# Fitting an antibody Fv to a bacterial nucleotidyl transferase domain

A surface that mixes opposite charges with hydrocarbon poses an awkward chemical problem. Burying a charged group costs hydration energy, which a suitable partner must repay, while nonpolar patches call for a close fit. The site considered here, on a bacterial polymerase nucleotidyl transferase domain-containing protein, combines an acidic loop, scattered arginines and a patch of phenylalanine and leucines. All structures, outcomes and effects on binding described here are computed predictions, not measurements.

Target sequence: MTDRLTIDREALAAFCRSNGIRKLSLFGSALRDDFGPESDVDVLVEFEEGVRPSLLTLAGLEARLRPFFGGRRVDLGRPEDLHPALADRIMRSAERQYERA

Starting Fv: VH: DVQLQESGPSLVKPSQTLSLTCSVTGDSIAADSWSWIRKFPGNRLEYMGYVTVFGKIYYNPSLKSRISITRDTSKNQYYLDLNSVTTEDTATYYCANRKRHYWGQGTLVTVSA VL: DIVLTQSPATLSVTPGNSVSLSCRASQSVGSALHWYQQKSHESPRLLIKYASRRASGIPSRFRGRGRGTRFRLSINSVETEDFGMYFCQQVKERISTFGGGTKLEIK

Here is the predicted structure of the unmutated complex.
């Protein structure tokens, strides 16, 4: 029995736009039946063209994303941070939470 | 079925580096998060650190100057290096899947002159 | 550091009777607490996650409860295969800590 994430979609969209995020998705344990109230959340982000955040900026976004996921810890990364052999498979199974139109 | 198996030396001399390998079958290590945990004589457990699906690593602060965790996705293995060991590092070392909670059998490493 | 204190250290029981194991945290961990069983020469086995959720394949005689700083694992009608060590683990922090364990042994 999985705790359900209740996500404020308008607030998440505003956050993504103000931080140059084009697409934000969940994957991994967040999509499994054993996802719990204190589970880490695996988050994929794709940035708008020309946006190249530093590692410090990514760590800051990781912390600032917690309120959208019930305060859970977030493991944030980009598709290029995934191992190349698995990136396509992970991205196909990911559940989109935001995408710029 | 995910299976994990620790391997490495059973005896290490003080001041040397303890190096262990975790071999994983049944899942790609690049698709999940993986931990090292040790159990001291007397049944005290210590969580040593883990690697995320993105390759980011988190270490127990008590070990951060001595510990290194790495992975080799082509071999489906991840590794523990613990530098400058003392007899207090004698323990059974386990690798484990952080999110699905599968553990290896454990390997006893004794640090002795 | 969040310190987990398990009691009793050893619990002797006749099969068929019920027992309750205690885990107390030095500060609140919410529901972020797991229970493991470890028998001699075996790897740890997850029993309960997030205080009260049985892991896959775990018999219903195992029940977890608690929140905050006080947690219990109950085993109704203990069976001979239940003897061994039991550990609690807090997972509120990225780097977790474990309790000292309770040994469940035959009376």
């Amino acid at each position: 029995m999985t705790d359900r994430l209740t996500i404020d979609r308008e607030a998440l969209a505003a956050f993504c736009r103000s931080n140059g995020i084009r697409k934000l998705s969940l994957f991994g344990s967040a999509l499994r039946d054993d996802f719990g109230p204190e589970s880490d959340v695996d988050v994929l982000v794709e940035f708008e063209e020309g946006v190249r955040p530093s590692l410090l900026t990514l760590a800051g976004l990781e912390a600032r994303l917690r309120p959208f996921f019930g305060g859970r810890r977030v493991d944030l990364g980009r598709p290029e941070d995934l191992h190349p052999a698995l990136a396509d498979r992970i991205m196909r199974s990911a559940e989109r939470q935001y995408e710029r139109a | 079925d995910v299976q994990l198996q620790e391997s490495g030396p059973s005896l290490v001399k003080p001041s040397q580096t303890l190096s262990l390998t975790c071999s994983v079958t049944g899942d790609s290590i690049a698709a999940d998060s993986w931990s090292w945990i040790r159990k001291f004589p007397g049944n005290r457990l210590e969580y040593m650190g883990y690697v995320t699906v993105f390759g980011k690593i988190y270490y127990n602060p008590s070990l951060k100057s001595r510990i290194s965790i790495t992975r080799d996705t082509s071999k489906n293995q991840y590794y523990l290096d613990l530098n400058s060991v003392t007899t207090e590092d004698t323990a059974t070392y386990y690798c484990a899947n952080r999110k699905r909670h599968y553990w290896g059998q454990g390997t006893l490493v004794t640090v002795s002159a | 550091d969040i310190v987990l204190t398990q009691s009793p250290a050893t619990l002797s029981v006749t099969p068929g009777n019920s027992v309750s194991l205690s885990c107390r945290a030095s500060q609140s961990v919410g529901s972020a607490l797991h229970w493991y069983q470890q028998k001699s020469h075996e790897s740890p086995r997850l029993l309960i996650k997030y205080a009260s959720r049985r892991a896959s394949g775990i018999p219903s005689r195992f029940r977890g409860r608690g929140r905050g700083t006080r947690f219990r694992l109950s085993i109704n009608s203990v069976e001979t295969e239940d003897f061994g060590m039991y550990f609690c683990q807090q997972v509120k922090e990225r780097i977790s800590t474990f309790g000292g364990g309770t040994k469940l042994e035959i009376k």

Heavy-chain residues carry the prefix H:, light-chain residues L:, and target residues none. Numbering runs sequentially along each chain and follows no antibody scheme.

In the starting model, H:F54 lies against the nonpolar patch around F27 and L82, and L:Y50 covers the loop from G36 to S39. H:K56, H:R98, H:K99, L:K49, L:R53 and L:R94 pair with target carboxylates. Each trial mutates the best design so far and is compared with it.

## Trial 1

H:A30S/H:V53W/L:V91W ranks far worse. In CDR-H2, tryptophan keeps the valine's contact with F27, reaches L82 and hydrogen-bonds to D42. However, serine in CDR-H1 loses the alanine's packing on L86, and the salt bridge from L:K49 to D34 disappears. L:W91 preserves a backbone hydrogen bond to R73. The bulky indoles may strain the fit despite the added contacts. The starting design stays.

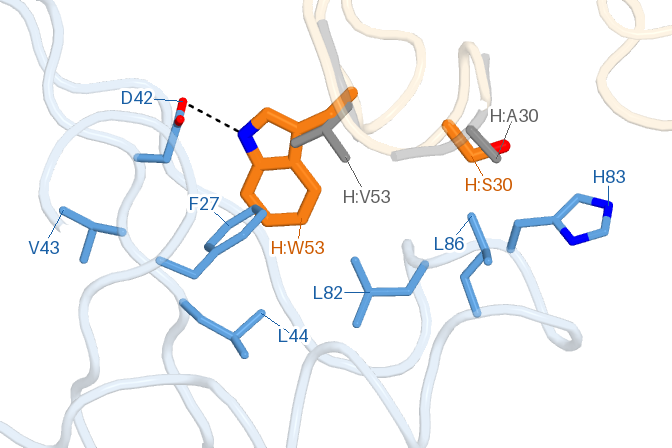
H:V53W and H:A30S near F27, D42, L82, H83 and L86, with old side chains gray, new ones orange and target residues blue. These views use one predicted model apiece and draw its polar contacts as dashes; the text counts only contacts that most of the models share.

## Trial 2

H:V53Q/H:Y58N/L:K49N underperforms in silico. Glutamine also retains F27 and hydrogen-bonds to D42, but the framework asparagine L:N49 gives up the salt bridge to D34, and H:N58 loses the tyrosine's faint contact with E62 and D75. New salt bridges from H:R98 and H:K99 to D75 apparently do not compensate, and the mutations are dropped.

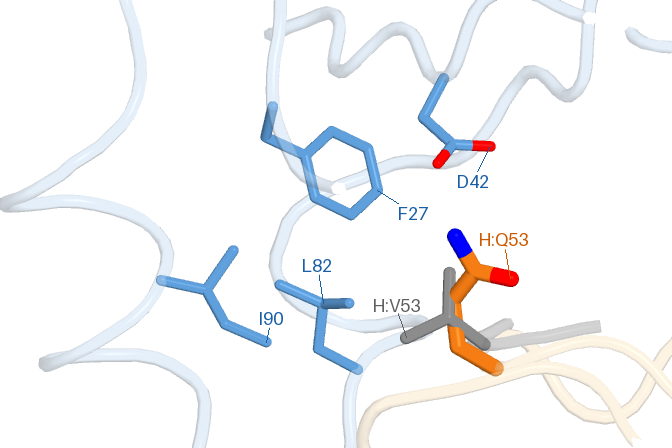
H:V53Q with F27, D42, L82 and I90.

## Trial 3

H:F54V/H:R100W/L:R94F is predicted to be strongly deleterious and is discarded. The complex cannot be modelled confidently, so only the old contacts offer clues. The phenylalanine packed against F27, L44, D75 through G77, D81 and L82, a span valine is unlikely to cover. H:R100 lay against R32, and L:R94 paired with E62 and D75, whose charges an aromatic ring cannot balance.

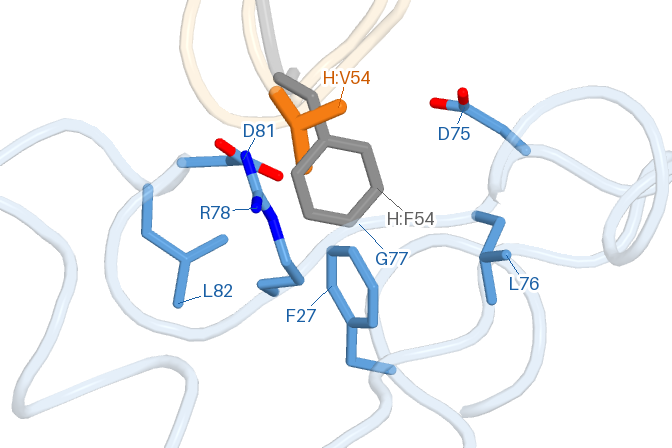
H:F54V with F27, D75, G77, D81 and L82.

## Trial 4

H:S28D/L:G30R/L:E93Q ranks better and becomes the best design so far. In CDR-L1, arginine packs against E38 and forms a salt bridge where glycine scarcely reached. Neighboring L:S31 gains a hydrogen bond to the same glutamate. H:D28 rests more firmly on L86 than serine did, while L:Q93 still only grazes R73. Charge pairing with the acidic loop is a plausible benefit, although no mutation is tested alone.

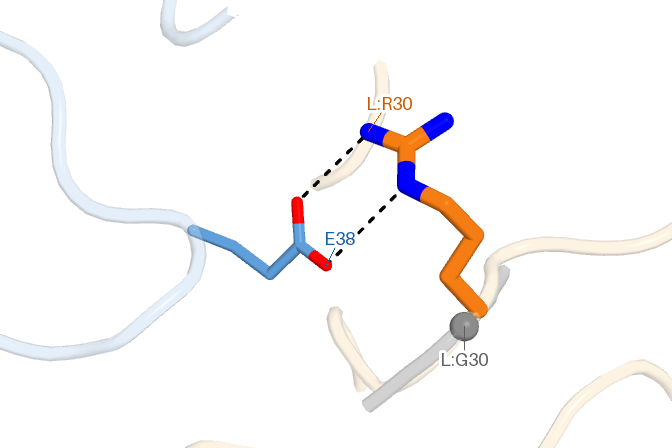
L:G30R beside E38.

## Trial 5

With H:F54M/L:R30Y/L:Y50R, the Fv is expected to be a much weaker binder, and the set is rejected. No reliable pose emerges. The mutations remove the ring from the nonpolar patch, the arginine paired with E38, and the CDR-L2 tyrosine that covered G36 through S39. Flexible methionine and arginine may be poor substitutes for flat rings.

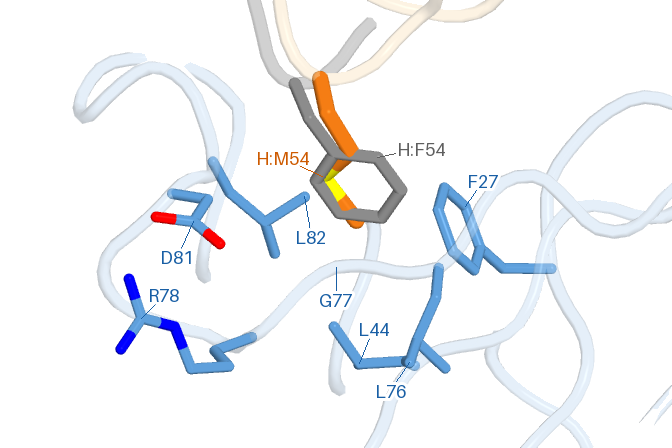
H:F54M with F27, L44, L76, D81 and L82.

## Trial 6

H:D28A/H:A31G/L:R94H ranks worse and is not kept. In CDR-L3, histidine still packs on R73 but loses the arginine's salt bridges to E62 and D75 and its hydrogen bond to the V74 backbone. Shorter and mostly uncharged, it seems ill suited to these acids, even though it relieves the charge clash with R73. H:A28 also loosens the contact with L86, and position H:31 remains peripheral.

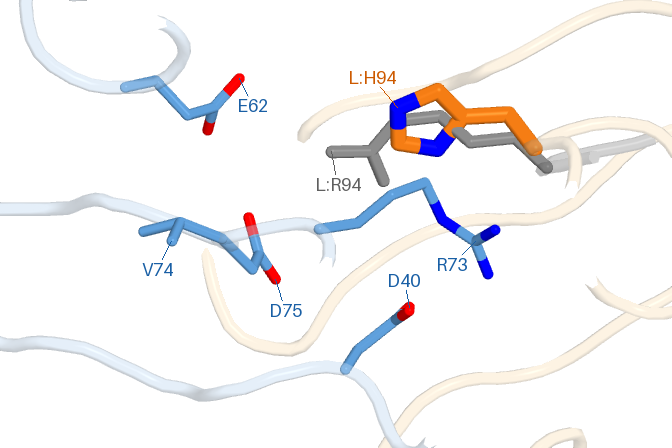
L:R94H with E62, R73, V74 and D75.

## Trial 7

H:R98Y/L:R30N/L:Y50W is predicted to be neutral, so the best design so far is unchanged. Tryptophan covers the same loop residues as tyrosine, though without the hydrogen bond to S39. L:N30 forfeits the salt bridge to E38. In CDR-H3, H:Y98 loses the pairing with D40 but replaces a like-charge approach to R73 with a hydrogen bond. Gains and losses may cancel.

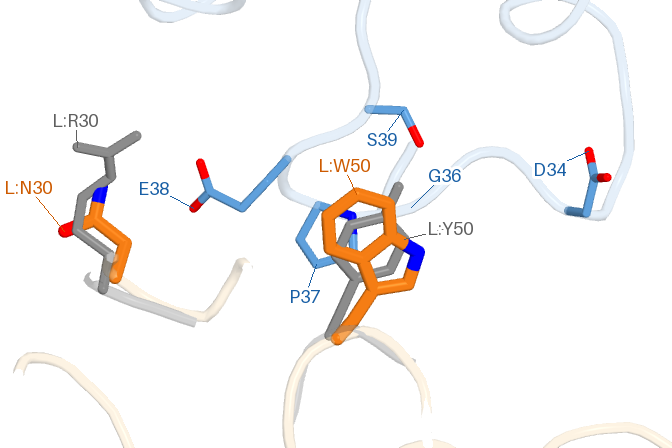
L:Y50W and L:R30N along G36, P37, E38 and S39.

## Trial 8

The combination H:A30T/L:A32N/L:V91D underperforms in silico and is set aside. The contacts do not explain why. H:T30 still packs on H83 and L86, L:N32 still meets E38, L:D91 keeps the backbone hydrogen bond to R73, and H:D32 gains a salt bridge to R32. One possible cost is the dehydration of new polar groups that find no partners.

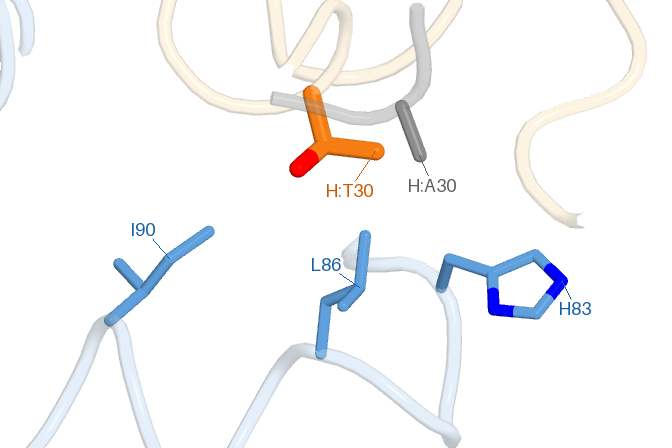
H:A30T with H83, L86 and I90.

## Trial 9

H:A31T/H:F54G/L:Y50R ranks far worse and is abandoned. Again the binder cannot be placed with confidence. H:A31 had only brushed L86 and R89, so the likelier causes are the lost rings. Glycine offers the nonpolar patch no side chain, and arginine, despite its complementary charge, may not lie along the acidic loop as tyrosine does.

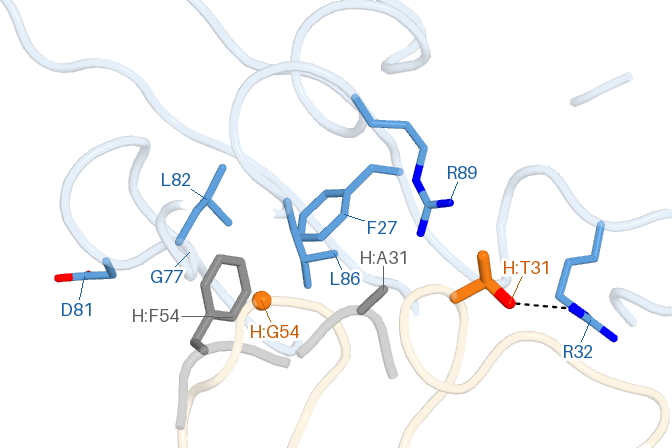
H:F54G and H:A31T with F27, D81, L82, L86 and R89.

## Trial 10

H:A30K/H:F54T/L:R94Y is expected to give a far weaker binder. Of the broad surface that phenylalanine covered, threonine touches only D81. L:Y94 keeps the contacts with R73 and the V74 backbone but cannot form salt bridges to E62 and D75. H:K30 packs on H83 and L86 as alanine did. Losing nonpolar burial and charge pairing together probably explains the result, and nothing is carried forward.

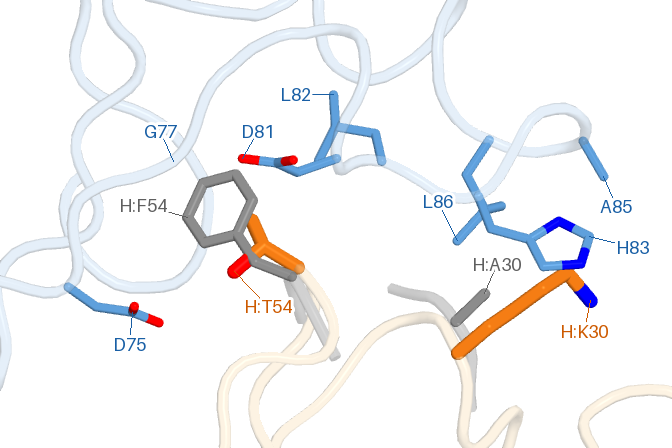
H:F54T and H:A30K with D81, L82, H83 and L86.

## Trial 11

H:T52N/L:A32G/L:V91I outperforms the best design so far in silico and replaces it. Isoleucine keeps the backbone hydrogen bond to R73 and extends to pack on E38, while L:G32 withdraws from that residue. The smaller side chain may make room for the larger one. In CDR-H2, H:N52 packs on D75, which threonine only skimmed. L:S31 loses its hydrogen bond to E38, but L:R94 no longer brings its charge close to that of R73.

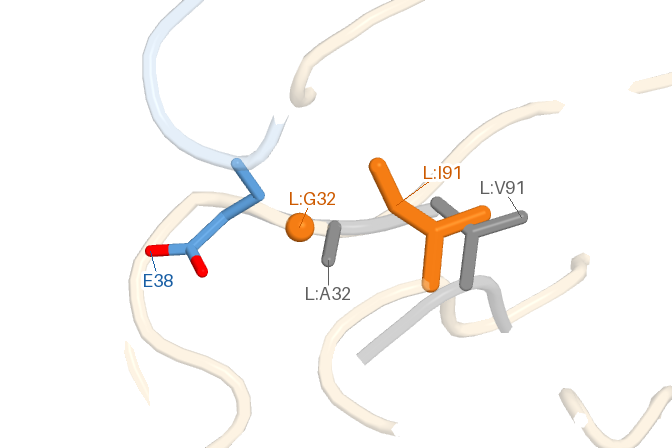
L:V91I and L:A32G beside E38.

## Trial 12

H:R98D/L:K49G/L:R53Y is predicted to be deleterious and is not adopted. H:D98 loses the salt bridge to D40 and finds no lasting partner. L:Y53 packs on P37 but surrenders the arginine's salt bridge to D3 and hydrogen bond to the F35 backbone. L:K49 was by now only marginally in contact with D34. Stripping positive charge from a binder facing so many acids is a likely liability, even though H:K99 now pairs with D40.

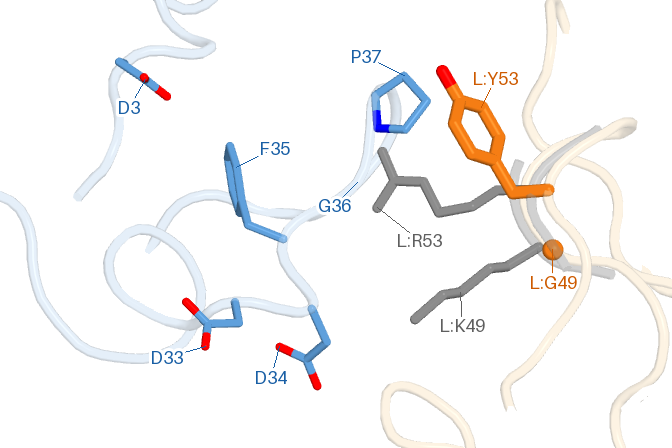
L:R53Y and L:K49G with D3, D34, F35 and P37.

## Trial 13

H:I29V/H:A31G/H:K99S is predicted to be beneficial, and all three mutations are carried forward. The CDR-H3 lysine had hydrogen-bonded to S29, packed on D40 and paired with D42. Serine instead hydrogen-bonds to R32, both through its backbone and through its side chain. A small neutral residue may suit the neighborhood of this arginine better. H:V29 makes no stable contact and H:G31 hardly any, but nearby H:D28 gains a salt bridge to R89, perhaps through a shift in CDR-H1.

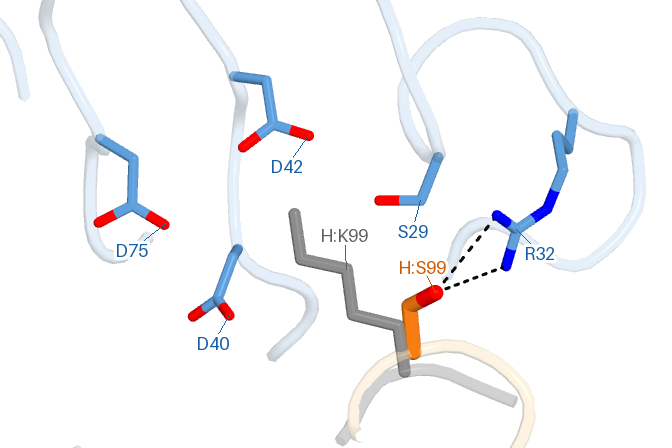
H:K99S with S29, R32, D40 and D42.

## Trial 14

L:S31F/L:Y50Q/L:R53H ranks about the same and is not retained. Glutamine loses the tyrosine's packing on P37, but keeps G36, E38 and the hydrogen bond to S39, and adds one to the E38 backbone. L:F31 now packs on P37, possibly standing in for the lost ring. L:H53 loses the bond to F35, while L:K49 regains its salt bridge to D34. The loop thus appears to accept more than one arrangement.

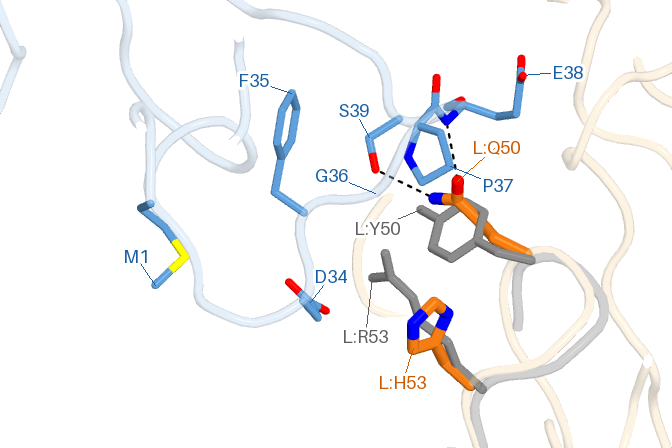
L:Y50Q and L:R53H with F35, G36, P37, E38 and S39.

## Trial 15

H:D28G/L:S31D/L:K49F underperforms by a wide margin in silico and is rejected. Glycine loses both the packing on L86 and the salt bridge to R89. H:A30 also leaves H83 and L86, and framework H:T73 loses its hydrogen bond to H83, suggesting that this whole edge loosens. L:F49 packs on D34 without offering a countercharge, and L:D31, barely reaching P37, brings negative charge toward an acidic loop.

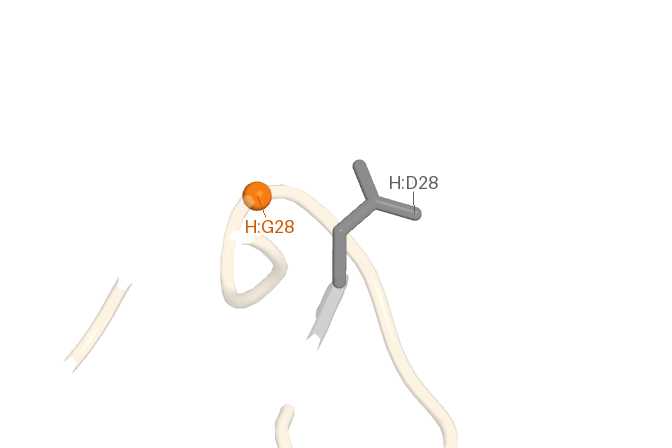
H:D28G, with the old binder laid onto the new pose and no target residue near enough to draw.

## Trial 16

H:F54M/L:G32Y/L:Y50N is predicted to be highly deleterious and is discarded. Methionine reaches F27, G77 and L82 but loses L44, D75, L76 and D81, so it appears to fill the patch only partly. L:N50 hydrogen-bonds to E38 but no longer covers the loop. L:Y32 packs on E38 and may crowd out L:R30, whose salt bridge disappears.

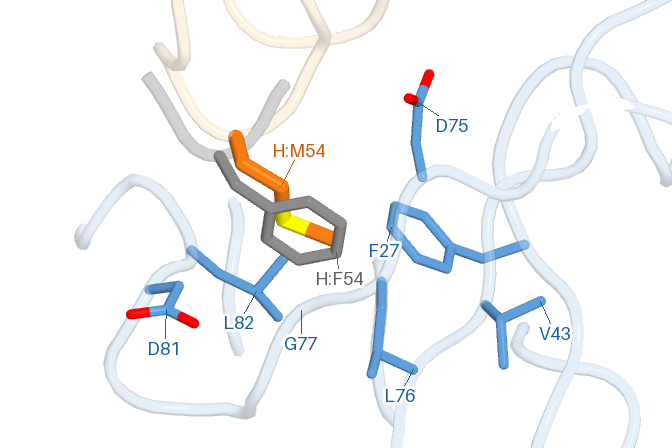
H:F54M with F27, D75, L76, G77, D81 and L82.

## Trial 17

H:D28S/H:D32K/L:Q93P ranks far worse, leaving the best design so far in place. Serine loses the salt bridge to R89 and barely meets L86. H:K32 puts a positive charge where aspartate lay near R32, and H:S99 loses its hydrogen bonds to that arginine, possibly through repulsion. L:P93 grazes R73 as glutamine did, although proline could also constrain CDR-L3.

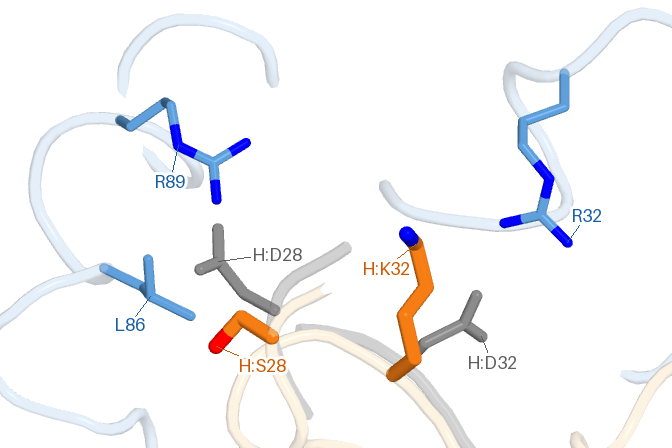
H:D28S and H:D32K with R32, L86 and R89.

## The final design and what the target asks of it

The best design overall comes from trial 13 and combines H:S28D/H:I29V/H:A31G/H:T52N/H:K99S with L:G30R/L:A32G/L:V91I/L:E93Q. It ranks far better than the start, and its interface is predicted with confidence.

Final Fv: VH: DVQLQESGPSLVKPSQTLSLTCSVTGDDVAGDSWSWIRKFPGNRLEYMGYVNVFGKIYYNPSLKSRISITRDTSKNQYYLDLNSVTTEDTATYYCANRSRHYWGQGTLVTVSA VL: DIVLTQSPATLSVTPGNSVSLSCRASQSVRSGLHWYQQKSHESPRLLIKYASRRASGIPSRFRGRGRGTRFRLSINSVETEDFGMYFCQQIKQRISTFGGGTKLEIK

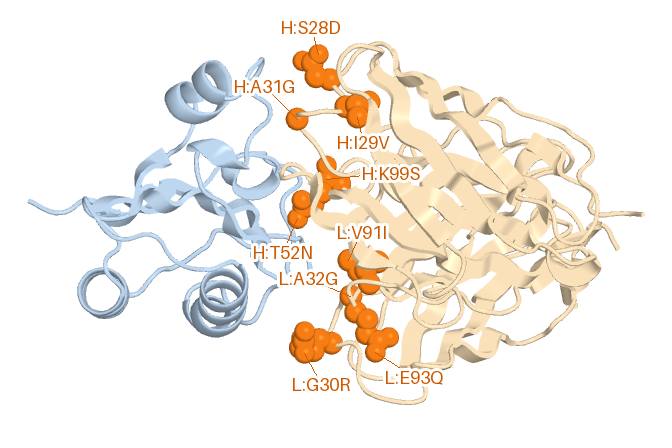
The whole final complex, with the target pale blue, the binder pale orange and side chains that differ from the start as orange spheres.

Because mutations always come in groups, preferences at single positions are inferences. The predictions most consistently favor phenylalanine at H:54, against F27, L44, L76 and L82. Every design with valine, methionine, glycine or threonine there ranks far worse. Small residues at H:53 and H:30 flank this contact.

Along G36 through S39, the predictions favor coverage by L:Y50. Tryptophan, or glutamine accompanied by L:F31, appears tolerable, whereas arginine and asparagine occur only in much poorer designs. Nearby, L:I91 with L:G32 offers modest nonpolar packing on E38.

Charge should match its local surroundings. The favored pattern places L:R94 between E62 and D75, H:K56 by E62, L:R30 by E38 and H:D28 by R89, with a small hydrogen-bonding residue at H:99 facing R32. H:R98 and L:R30 seem more replaceable than L:R94 or H:D28.

The predictions argue against shrinking H:54, removing the charge at L:94 or H:28, adding acids near the acidic loop, and placing lysine at H:32 near R32. They also caution against bulk at H:53 and L:32, where extra contacts appear only in designs that rank far worse.